Mutating a minibinder against a DUF3253 domain-containing protein from Cyclobacteriaceae

Target sequence: MSISIPSDHPHILADAIMEMCRVKKGESFCPSEVVKWIYPESWYHFMEEVTTEMMKLYQSGKIEVTQNHLPIPMEGIPKGEVRIKAKF

Starting binder sequence: MSELEKSKEKRKGVKAEIKRARRELKKEEEAARGNMSDSDREEIKAMKLRLKFLKLTLEYLERMIKELEAAQ

A model of the two together, with the target as the first chain:
């Protein structure tokens, strides 16, 4: 396969998630808030990528991710809206 | 829509957003000239960081588009 995916865009969204954790001071937020902050006119184009980066951060223990106030599974893609929260 | 077409659409949007973000940042810096509060500093810091993320996104998209075109 001649196409490769550059690896540095995932770092961009991961950094953006962590920055929002800092700004929110421990309050929860949706992954859509991250991409709406950066790309207010085209945020939906980036939802898949921000969700993927959210899961990587969650799996590495850097953030908490919940749905209906319960931790989501560590594997798979969550269905529906989730909340991200800084891990203290 | 093909992956190439999706990436070109993203690039177009990101370029427009960079242009808007630069204008807004310049306006905020000029409005705060000579009397910058802590709130002004935090707002300008956030705007600069957002602009950094936008520029990095554009660089990523330009590389992805180049690779996708080369694969045609």

Every structure here, and every gain, loss or lack of change in binding, is computed rather than measured.

Design 1. Mutating the binder from E to D at position 9 and T to A at position 57 gives a design predicted to bind much more weakly than the start. Position 9 only grazes target H45 to begin with. T57, on helix 2, hydrogen bonds to target Y39 and packs against Y39 and F46. Alanine keeps only the Y39 packing, which likely explains the drop.

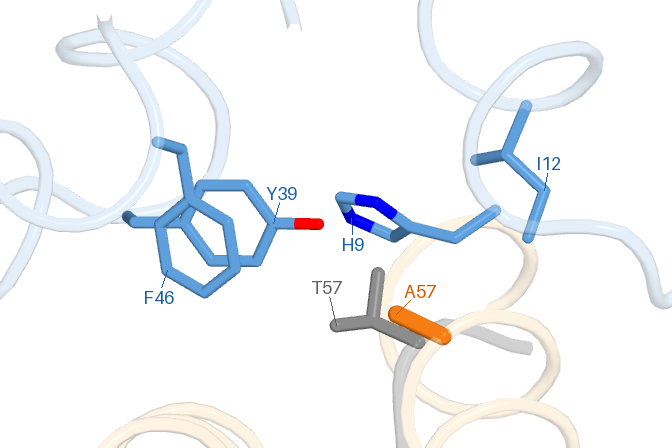
T to A at position 57 near target H9, I12, Y39 and F46, with the old side chain gray, the new one orange and target residues blue. Throughout, dashed lines are the polar contacts of just the one model drawn; the description keeps to bonds found in a majority of the models.

Design 2. The mutations are E to F at position 17, R to I at 50, Y to H at 60 and R to Y at 63. Predicted binding is much weaker than for the start, still the running best. F17 adds packing on target I38 and H60 stays against target H9. However, I50 cannot make arginine's hydrogen bonds to the backbone of target W37 and I38, and Y63 gives up a salt bridge with target D8. These polar losses may outweigh the new packing.

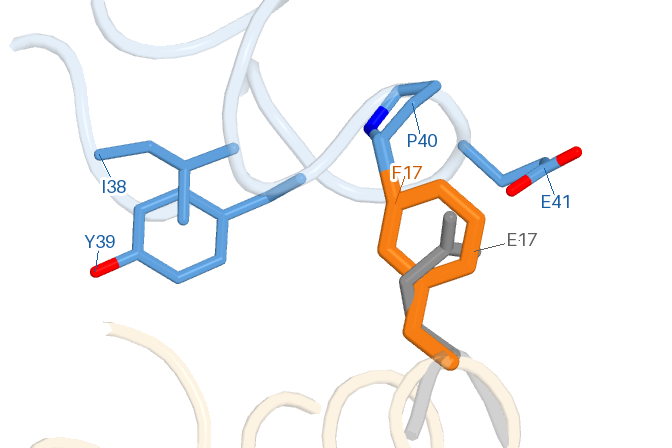
E to F at position 17, with target I38, Y39, P40 and E41.

Design 3. With R to I at position 20 and L to D at 56, predicted binding is about the same. R20 only brushes target E41, so little is lost. D56 lies against target I12 as leucine does, suggesting that this contact need not be hydrophobic.

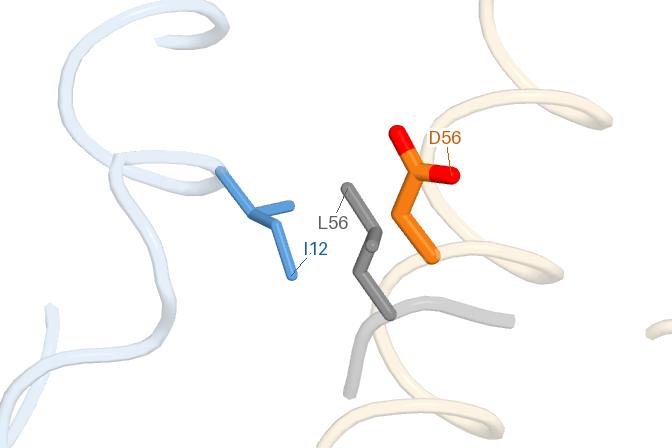
L to D at position 56, beside target I12.

Design 4. F to H at position 53 and E to F at 67 are together predicted to make binding much weaker. H53 meets the same target residues as phenylalanine (I12, D15, A16, W37 and I38), while F67 gains packing near the target's N-terminus. The contacts alone do not explain the drop, though a polar ring may suit this largely hydrophobic patch poorly.

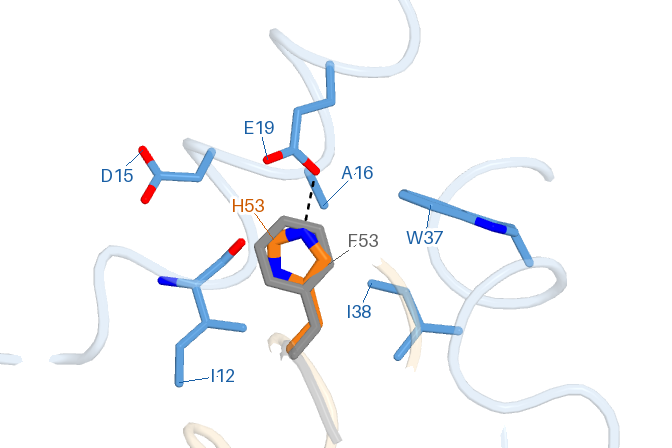
F to H at position 53, among target I12, D15, A16, E19, W37 and I38.

Design 5. This design carries K to R at position 10 and F to W at 53, and is predicted to bind more weakly. R10 adds a hydrogen bond to the backbone of target H45 and a salt bridge with target E49. W53 extends to target E19, while binder L49 loses contact with target W37. The larger ring may crowd the site.

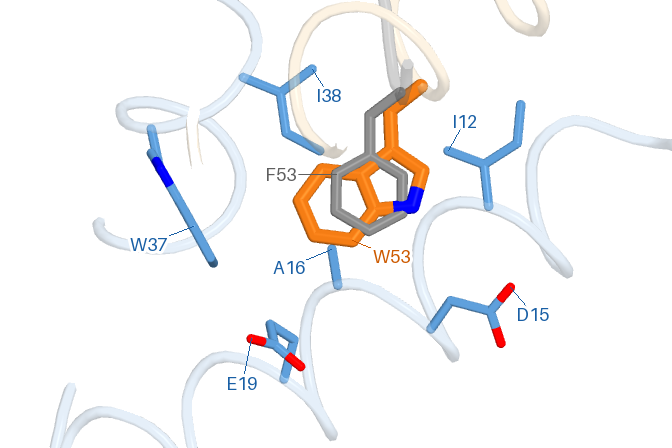
F to W at position 53, among target I12, D15, A16, E19, W37 and I38.

Design 6. With E to D at position 17 and R to K at 50, the binder is predicted to bind more tightly. On helix 1, E17 only rests against target P40. The shorter D17 packs along the target's Y39–E41 loop and hydrogen bonds to S42 and the E41 backbone. It sits near E41's like charge, perhaps offset by binder R20 now forming a salt bridge there. K50 keeps the hydrogen bond to the target W37 backbone, loses the one to I38 and reaches P40. Both mutations carry forward in the new running best.

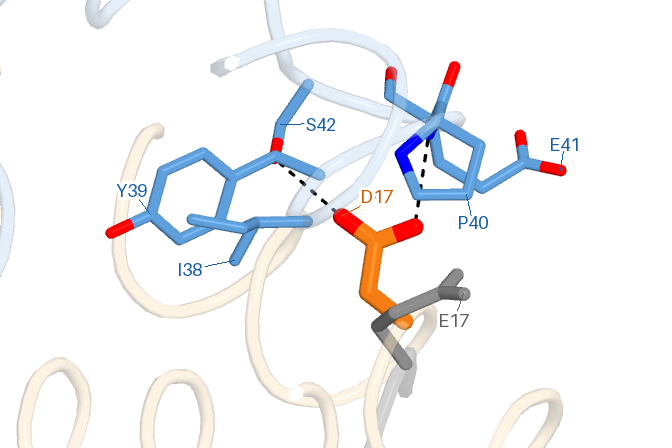
E to D at position 17, with target I38, Y39, P40, E41 and S42.

Design 7. The mutations are G to T at position 13, T to S at 57, Y to W at 60 and E to I at 67. The result is predicted to bind more weakly than design 6. T13 and I67 add packing on target S42 and P6, respectively, and W60 keeps tyrosine's partners. S57 retains the hydrogen bond to target Y39 but no longer reaches H9 or F46, hinting that threonine's methyl group matters as well as its hydroxyl.

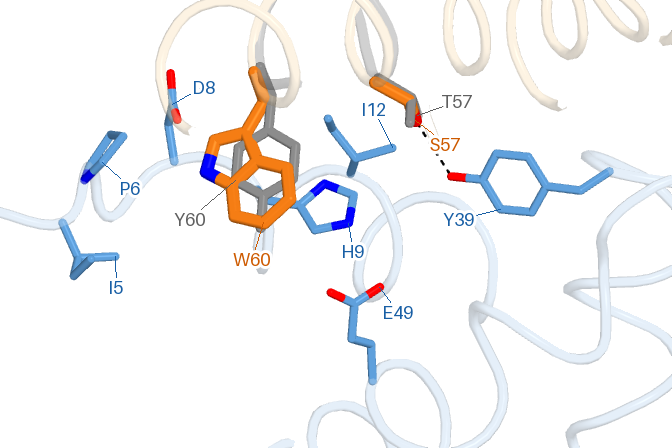
Y to W at position 60 and T to S at 57, with target I5, P6, D8, H9, I12, Y39 and E49.

Design 8. Combining K to T at position 10, G to T at 13, L to E at 54 and R to G at 63 gives much weaker predicted binding. The salt bridges from K10 to target E49 and from R63 to target D8 disappear, while T13 makes only glancing contact. E54 puts a charge against target I38 and Y39, where leucine offers a nonpolar surface, and binder V14 loses Y39. Several of these changes could contribute.

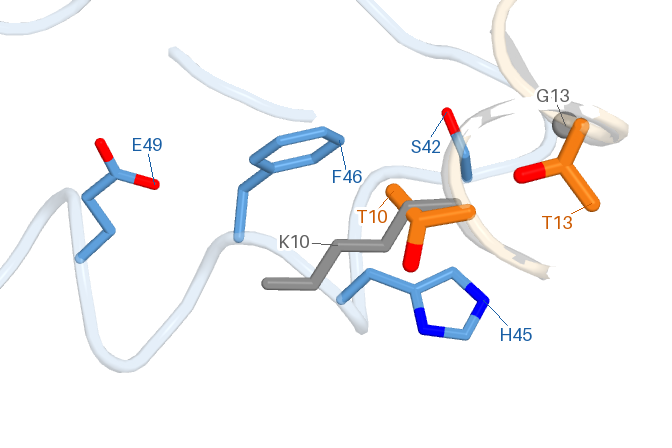
K to T at position 10 and G to T at 13, with target S42, H45, F46 and E49.

Design 9. K to E at position 50 and F to K at 53 yield a binder predicted to bind much more weakly. It cannot be placed reliably on the target, so its contacts are unknown. Plausibly, glutamate cannot donate lysine's hydrogen bond to the target W37 backbone, and a charge at 53 is costly beside target I12 and I38.

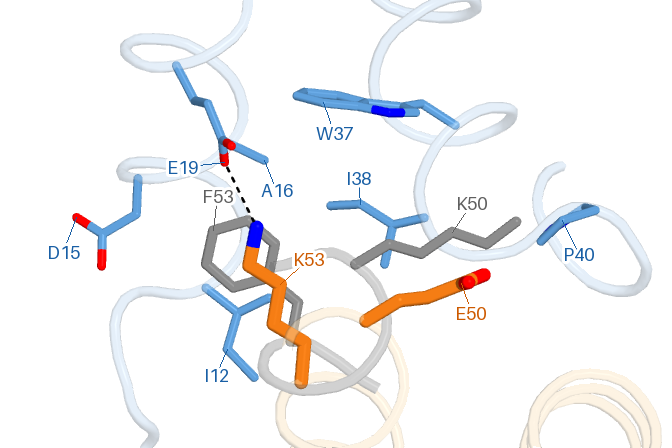
F to K at position 53 and K to E at 50, with target I12, D15, A16, E19, W37, I38 and P40.

Design 10. The mutations are A to H at position 46, F to L at 53, L to D at 56 and Y to M at 60, all on helix 2. This design is predicted to bind more tightly. Where alanine scarcely reaches target W37, H46 packs against and hydrogen bonds to both W37 and E19. L53 stays on target I12, D15 and A16 but releases W37 and I38. D56 keeps target I12, and M60 keeps H9 while losing P6. The new hydrogen bonds may drive the gain, but no mutation is tested alone. All four carry forward in the new running best.

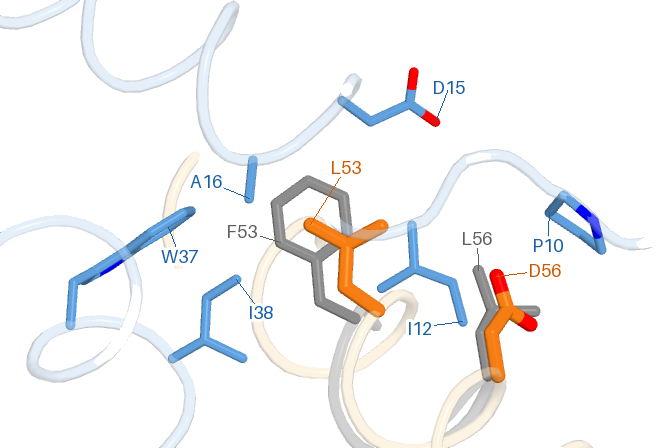
F to L at position 53 and L to D at 56, with target P10, I12, D15, A16, W37 and I38.

Design 11. After R to I at position 20 and E to F at 29, predicted binding is essentially unchanged from design 10. I20 replaces the salt bridge to target E41 with packing, and binder D17 no longer sits close to that like charge, so the effects may cancel. Position 29 has no lasting target contact.

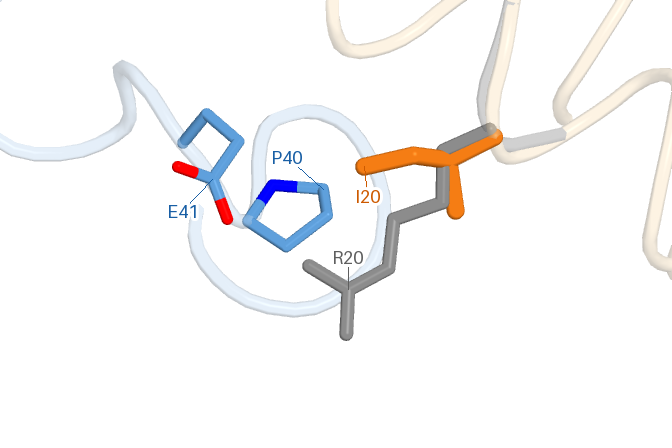
R to I at position 20, with target P40 and E41.

Design 12. S to N at position 7 and S to A at 39 leave predicted binding about level. Neither binder position engages the target before or after.

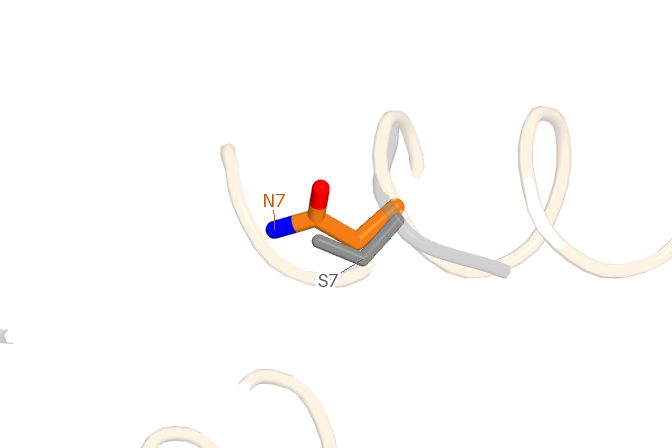
S to N at position 7, with no target residue near enough to draw.

Design 13. With E to A at position 9 and M to R at 64, the binder is predicted to bind about as tightly as the running best. A faint contact with target H45 goes and an equally faint one with target I3 appears.

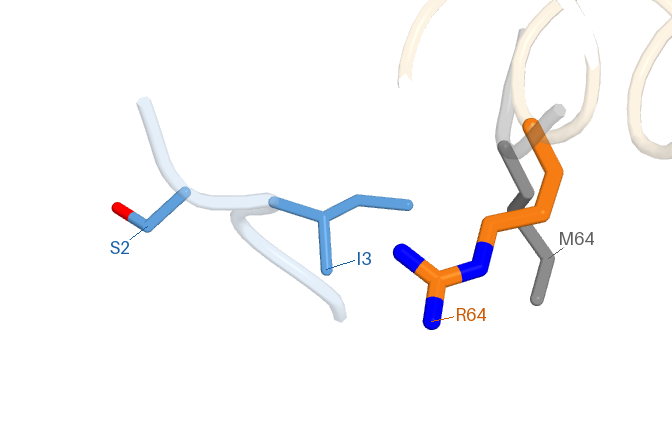
M to R at position 64, with target S2 and I3.

Design 14. Pairing S to N at position 7 with K to R at 8 makes no appreciable difference to predicted binding. Both helix 1 positions stay out of steady contact with the target.

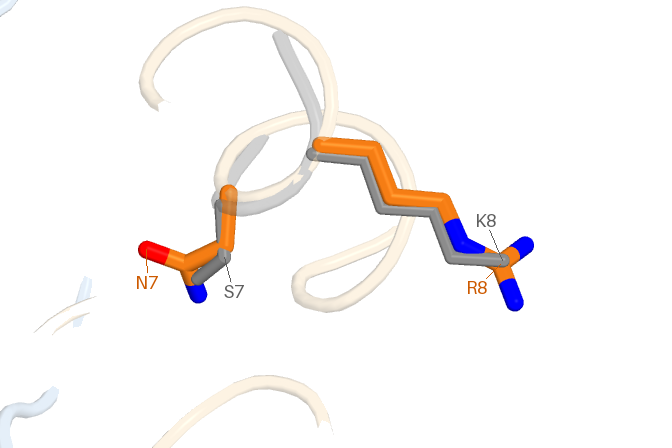
S to N at position 7 and K to R at 8, with no target residue near enough to draw.

Design 15. L to K at position 54 and T to A at 57 give a design predicted to bind much more weakly. K54 gains a hydrogen bond to the target I38 backbone but places a charge beside nonpolar side chains. A57 again loses the hydrogen bond to target Y39 and the packing on F46. The disruption appears to spread: binder V14 leaves target Y39, and the hydrogen bonds from binder D17 to target S42 and binder H46 to target W37 vanish.

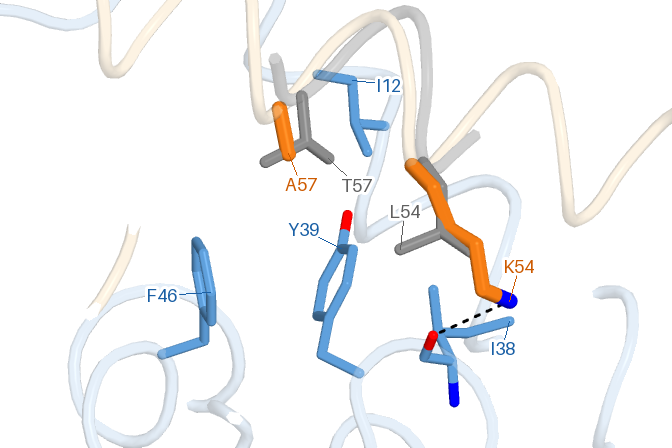
T to A at position 57 and L to K at 54, with target I12, I38, Y39 and F46.

Design 16. G to H at position 13 and R to F at 63 leave predicted binding much the same. H13 gains packing on target E41 and S42, perhaps balanced by binder D17 losing Y39 and its bond to the E41 backbone, and binder V14 losing F46. R63 has no steady partner in the running best, and F63 finds none.

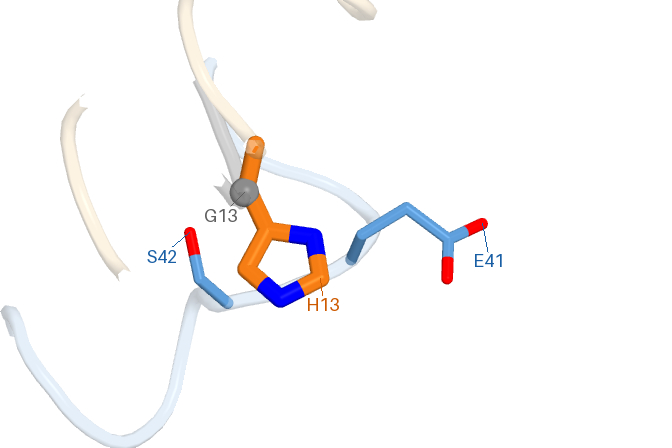
G to H at position 13, with target E41 and S42.

The best overall is design 10, which includes the mutations of design 6. It is predicted to bind much more tightly than the start, with a confidently modelled interface.

Final binder sequence: MSELEKSKEKRKGVKADIKRARRELKKEEEAARGNMSDSDREEIKHMKLKLKLLKDTLEMLERMIKELEAAQ

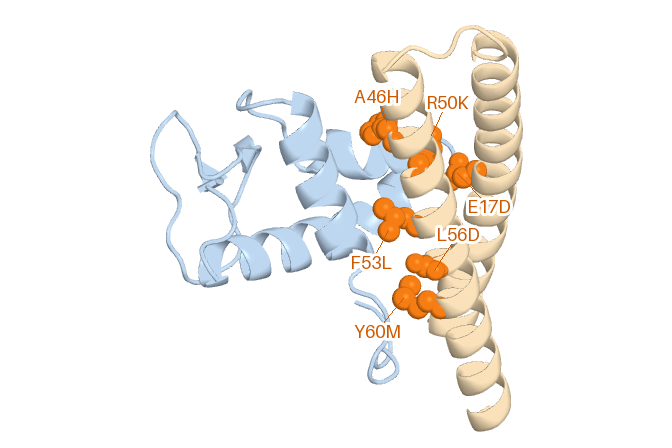
The final complex, with the target pale blue, the binder pale orange and side chains that differ from the start as orange spheres.

The predictions favor a binder that surrounds the target's W37–S42 stretch with nonpolar packing and short-range hydrogen bonds, although mutations always come in groups, so each preference is an inference. On helix 2, they favor threonine at 57 for target Y39 and F46, leucine at 54 for I38 and Y39, and a moderately sized nonpolar residue such as leucine at 53 for I12 and A16. Lysine at 50 supplies a donor to the target W37 backbone, and histidine at 46 links target E19 and W37.

On helix 1, they favor aspartate at 17 for the target's E41 backbone and S42, with valine at 14 against Y39 and F46 and lysine at 10 reaching H45, F46 and E49. Binder positions 7, 8, 9, 13, 20, 29, 39, 56 and 64 appear more tolerant. The predictions argue against shrinking T57, charging position 54, removing the donor at 50, or placing a polar, charged or oversized side chain at 53.